Substitutions in a minibinder against a Bacillaceae NUDIX domain-containing protein

The starting design is a 93-residue helical minibinder that lays its second and third helices across the strands and neighbouring residues of its target, a NUDIX domain-containing protein from Bacillaceae. All structures and binding outcomes here are computed, not measured.

Target sequence: MQRIANCIIQYEGRILLLKKPRRGWWYLPGGKIIHEELLPDAIKREVYEETGLTVKSPVLRGILTHLVLDEDTYIEKRTMFIFQADSFTGTVNEKSAEGELAWVRVEDLSEMAMDEADRTVIKAVLEKKELLYGTFIYDHRRELQSHKMEFSSNTLS

Starting design: DPEFEEFLENIIKENPNLSPEAIEFLRRSVRELREILLIVAQQNPGLSPEERKDLRRDVFERFFAALLLEVEDPEEARALRQLAYAFWRYFNQ

In silico complex, binder last:
């Protein structure tokens, strides 16, 4: 089971995305949680490594499950933690060795080459402050077959 | 949360056929649930005691529902369901 932590970093109506050279897709900064590190520490480490920014007080906004099915067998399982930060120090170098970094307007997300699941999650997190839960099920060709997302409620019983 | 460790150790004792990998999965899962509950509590300091209890229960229920989707081995699934029941009793006090 892989555990991944990604961060929505906001600044003046924009979010920071990283374009990776292999597929030319845009991703949230983040990556695998290593060893026994705590979730906020994993986010700060991954964001710094990829962008040069030090995020302050990242807020957990989502707990997502990604499953890849081959018939009745799960062949890939990931837990993805989505954080949000609007406070940071440092300056992004848009021409880093890790790939291309860009501040993208939220309204331009529909035009970005990125996983539709990621786009959907970003929009949901930006709409509400409650904790987002989601399950995304892919087939063995990694095509999204179904998903469900729900926000927590302050009055849940 | 010393009860979390006690629940885990009791389930391990009750399921002697669990592999070392399955036991480590259960330990990581309990540790992760504890961390998430701490983070969520810190992020919501203005909740009433009743609202906090409801939020913790919601996190627990969704966390274990997701874990049960991941487990294929019948012995692991049985152990995980027993663990979920122990936590259910705890969060519904």

On binder helix 2, R31 and E32 form salt bridges with target E36 and R3, I36 and I39 cover a hydrophobic patch, and E35 and Q43 hydrogen-bond to the target backbone. On helix 3, D58 and R62 meet target Y133, while E70 lies near the target's N-terminus.

The first mutant is E70Q. The old glutamate rests against target M1 and K77, with a backbone hydrogen bond to K77. The prediction flags E70Q as probably tighter than the start. Glutamine keeps those contacts, touches target T65 and hydrogen-bonds to T79, perhaps because its amide can donate a bond where a carboxylate cannot. This becomes the running best.

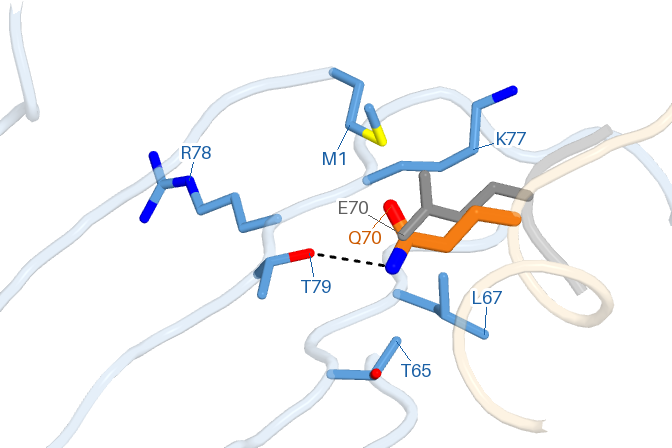
E70Q, with the old side chain gray, the new one orange, and target residues including T65, K77 and T79 blue. The close-ups each come from a single predicted structure, whose polar contacts are dashed; the text counts only contacts that most of the models share.

Next come F25V, A66L and E72L. Binder F25 on helix 2 contacts target M1, A66 on helix 3 grazes target T65, and loop residue E72 bonds to the target's Y74 backbone and pairs with its K77. If these are introduced, binding is predicted to suffer. L66 reaches target I63, but V25 and L72 only brush their partners, and binder D58 loses hydrogen bonds. The lost polar contacts may outweigh the new packing.

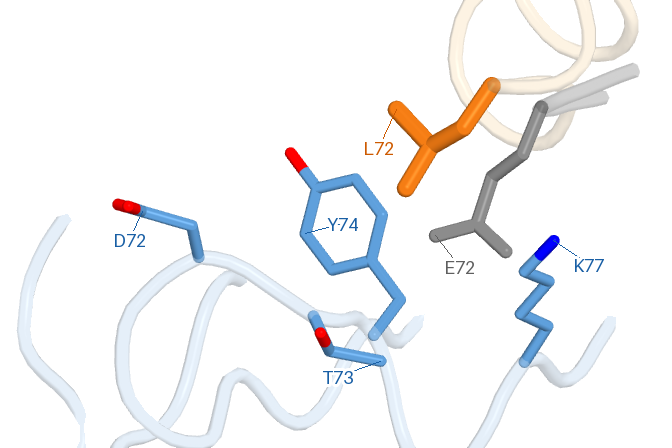
E72L beside target Y74 and K77.

Another mutant combines E32K, I39V and E51M. Binder E32 pairs with target R3, I39 nestles against target L39, P40 and L60, and E51 on helix 3 skims target L156. Set against the running best, it is a far weaker predicted binder and cannot be placed reliably. Lysine facing arginine and a smaller hydrophobic side chain are both plausible causes.

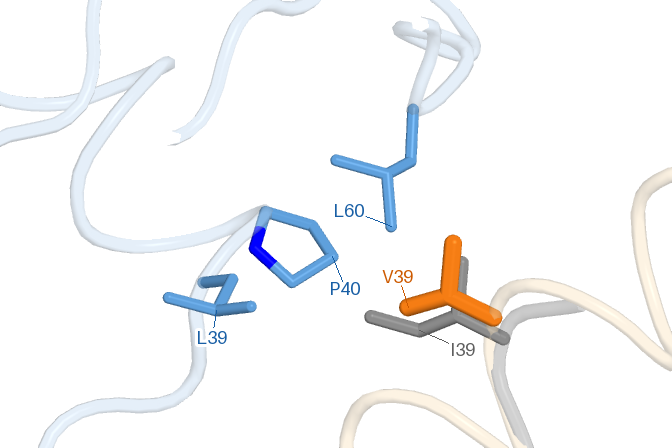
I39V near target L39, P40 and L60, with the mutant laid onto the earlier design's pose.

E32F alone replaces the glutamate that pairs with target R3 and touches F81. It is flagged as probably much looser in the prediction. The ring contacts target R3, L39 and F81, but hydrophobic packing apparently cannot make up for the salt bridge.

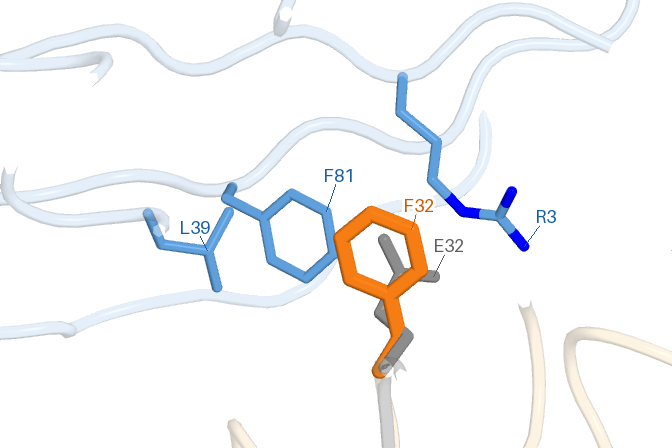
E32F among target R3, L39 and F81.

A66L returns, now with E75L. Binder A66 only grazes target T65, and E75 on helix 4 has no persistent target contact. With both introduced, the computed verdict is improved binding, and the pair joins E70Q in the running best. L66 meets target I63, while binder R28, L69 and Q70 gain contacts and D58 and R62 lose some. L75 still has no steady partner, making the packing at 66 the likelier cause, though neither substitution is tested alone.

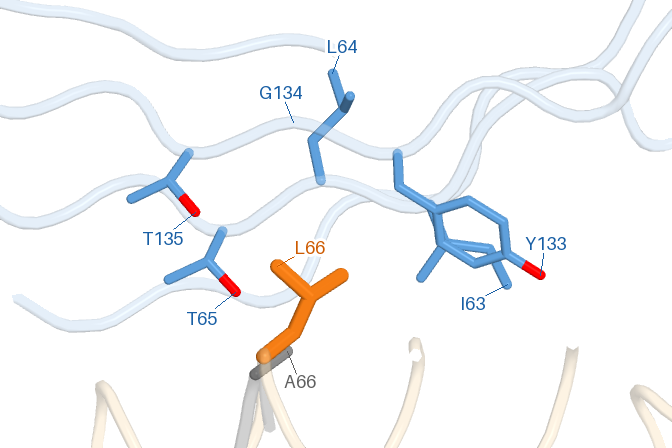
A66L near target I63, T65 and T135.

V59I, L66P and Q70E all fall on helix 3. Binder V59 brushes target Y133, L66 lies against target I63, and Q70 hydrogen-bonds to target T65 and T79. This variant is a much weaker predicted binder than the running best. I59 finds target L131, but P66 holds no contact and E70 lacks the threonine bonds. Proline probably also strains the helix.

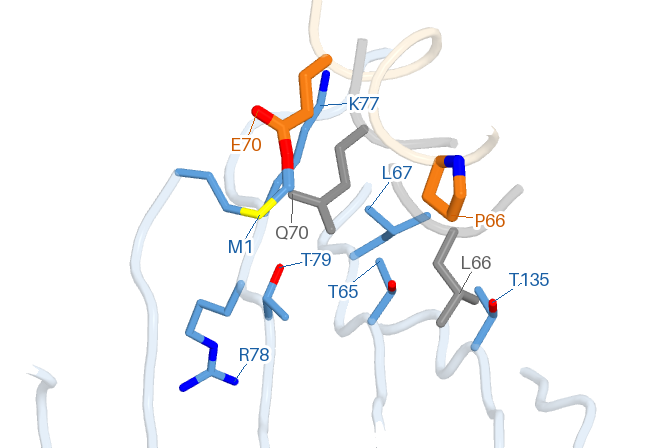
Q70E and L66P near target T65, K77, T79 and T135.

N44K and D58Y alter a binder loop residue that skims target S157 and a helix 3 residue that leans on target L156. The prediction flags the pair as probably far looser. K44 has no lasting partner, while Y58 contacts target Y133 and S152 and hydrogen-bonds to E150. These contacts do not explain so large a drop.

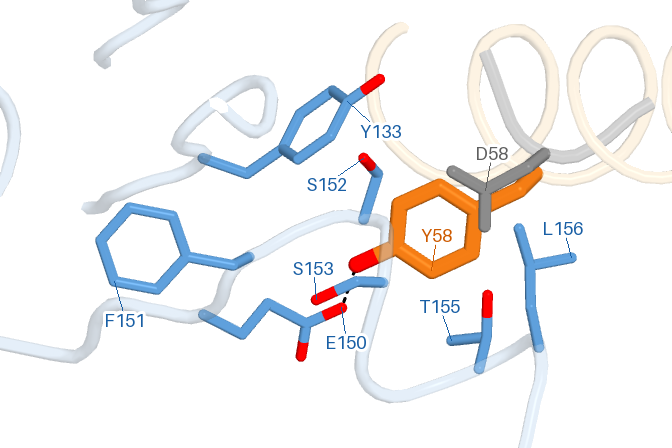
D58Y near target Y133, E150, S152 and L156.

E51Y replaces a helix 3 glutamate that now has no stable target contact. If it is introduced, binding is expected to be impaired. The tyrosine merely grazes target N154, leaving the cause unclear.

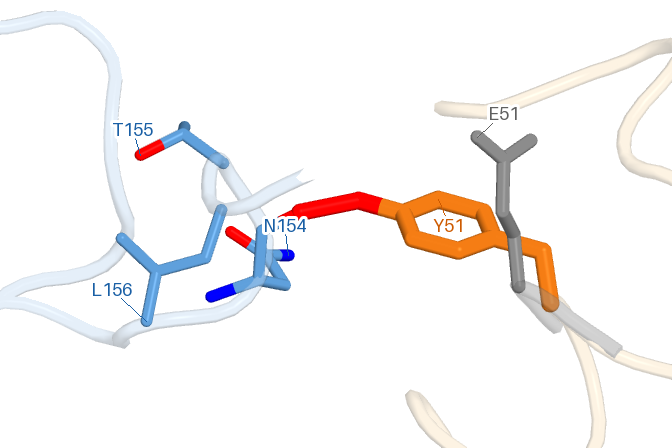
E51Y beside target N154, T155 and L156.

Q70W replaces the glutamine bonded to target T65 and T79. Against the running best, this variant is modelled as a far weaker binder. Tryptophan contacts target M1, K77 and R78 but loses the threonine bonds, and binder L69 loses its backbone bond to target Y74. The site seems to suit a compact amide better than a bulky ring.

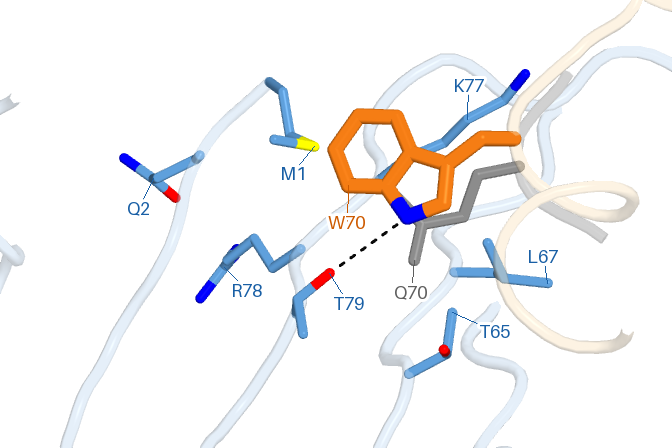
Q70W among target M1, T65, K77, R78 and T79.

E32A, E35V and Q43R change helix 2, where E32 pairs with target R3, and E35 and Q43 bond to the backbone of target L39 and L60. Predicted binding is flagged as probably far looser. No dependable placement emerges, plausibly because the helix loses several polar anchors at once.

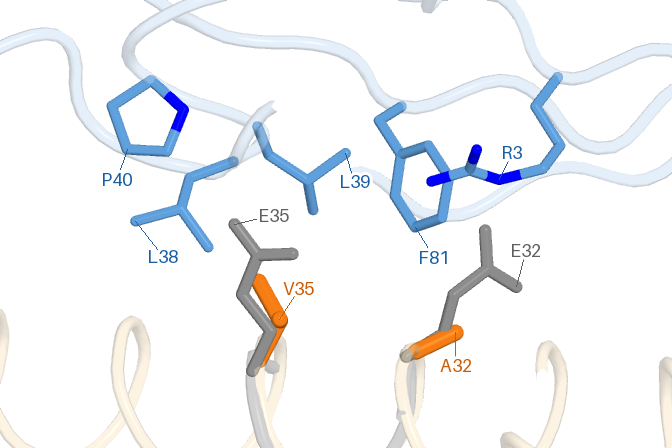
E35V and E32A near target R3, L38, L39 and F81, with the mutant laid onto the earlier design's pose.

Q43M, R62L and Q70R come together. Binder Q43 bonds to the target's L60 backbone, R62 pairs with target E150, and Q70 bonds to target T65 and T79. With these introduced, the computed verdict is severely impaired binding. The binder sits differently: M43 moves to target Y133 and E150, L62 occupies the patch around target L39, L60 and F81, and R70 has no steady partner. The original polar residues may therefore help set the orientation.

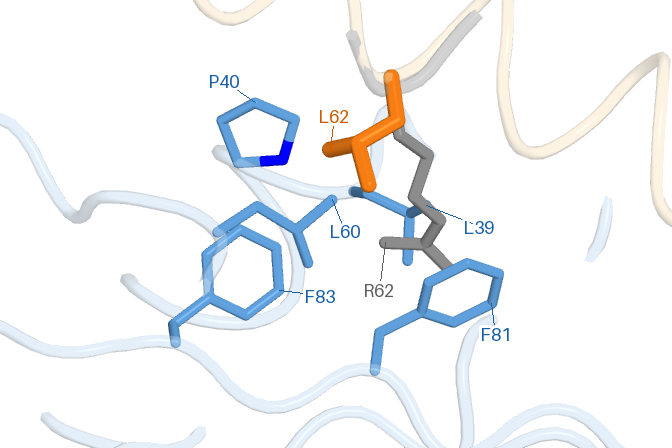
R62L near target L39, L60, F81 and F83, with the old binder laid onto the new pose.

F63L replaces a helix 3 ring that lightly touches target I63 and Y133. Set against the running best, it is a far weaker predicted binder. Leucine settles against target I63, while binder L69 loses its bond to target Y74. The contacts hardly account for the size of the effect; the ring may support the binder's own helix packing.

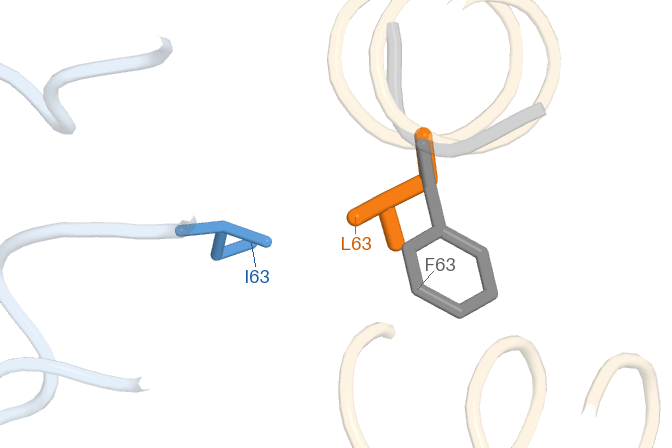
Binder F63L beside target I63.

D58E, R62K and L67Q lie along helix 3. Binder D58 rests on target L156, R62 contacts target Y133 and E150, and binder L67 has no regular partner. The prediction flags this mutant as probably tighter, and it becomes the running best. E58 hydrogen-bonds to target Y133, S152 and N154 and to the backbone of S153 and N154. K62 keeps the salt bridge to target E150, and Q67 bonds to target T79, although Q70 loses its bond to target T65. Glutamate's longer reach and the new amide plausibly help, but their shares cannot be separated.

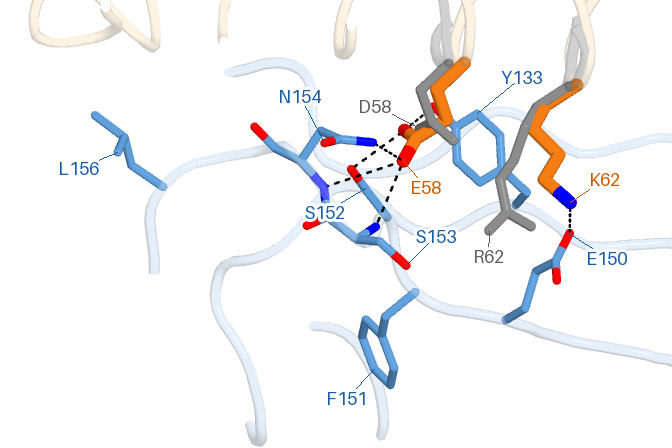
D58E and R62K near target Y133, E150, S152, S153 and N154.

E35Q neutralizes a helix 2 residue that lies against target L38 and L39 and bonds to the L39 backbone. If it is introduced, essentially no change in binding is expected, and the running best keeps E35. Glutamine makes the same contacts, suggesting that a hydrogen-bond acceptor suffices without a charge.

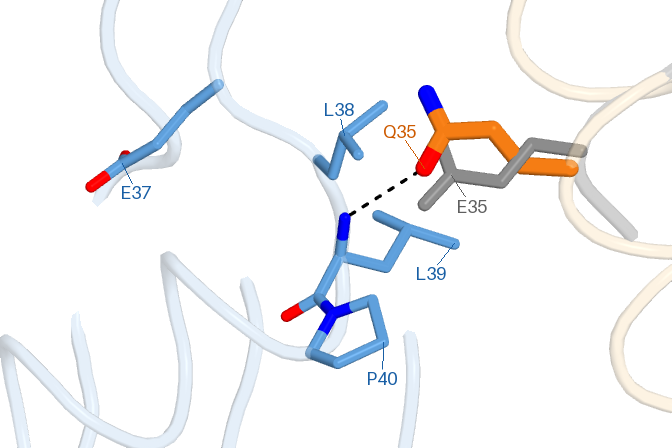
E35Q beside target L38 and L39.

D54R reverses the charge of a helix 3 residue that just reaches target N154. The variant is a roughly equivalent predicted binder and is not carried forward. Arginine touches N154 just as lightly, so the position is probably too peripheral for charge to matter.

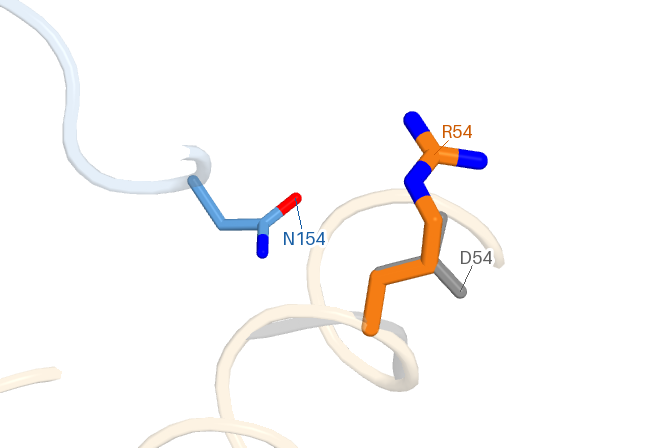
D54R beside target N154.

The overall best carries D58E, R62K, A66L, L67Q, E70Q and E75L. It is predicted to bind far better than the start, with a confidently modelled interface.

Final design: DPEFEEFLENIIKENPNLSPEAIEFLRRSVRELREILLIVAQQNPGLSPEERKDLRREVFEKFFALQLLQVEDPLEARALRQLAYAFWRYFNQ

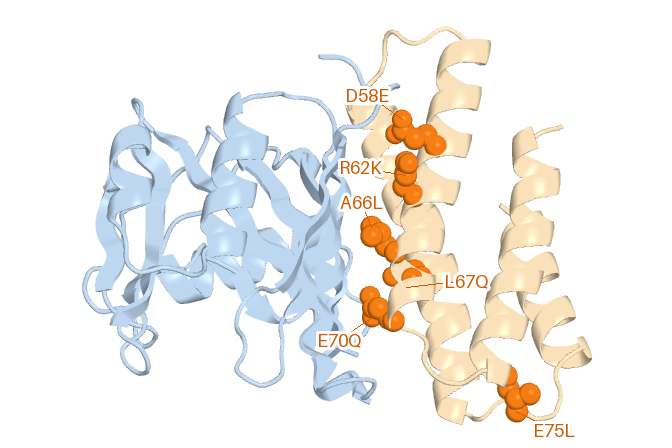
The final complex, with the target pale blue, the binder pale orange, and side chains that differ from the start as orange spheres.

The predictions favor a hydrophobic centre held in register by polar anchors. On binder helix 2, that means glutamate at 32 facing target R3, isoleucines at 36 and 39 over target L39, L60, I63 and F81, and side chains at 35 and 43 that can bond to the target backbone. Either glutamate or glutamine serves at 35.

On helix 3, they favor phenylalanine at 63 and glutamine at 70, beside target T65 and T79. Combined substitutions also support glutamate at 58 for the target's C-terminal loop, a positive charge at 62 for target E150, leucine at 66 for target I63, and glutamine at 67 for target T79. They argue against losing the acid at 32, shrinking 63 to leucine or putting tryptophan at 70. With less certainty, they also disfavor proline at 66, leucine at 72 and hydrophobic replacements for the other polar anchors.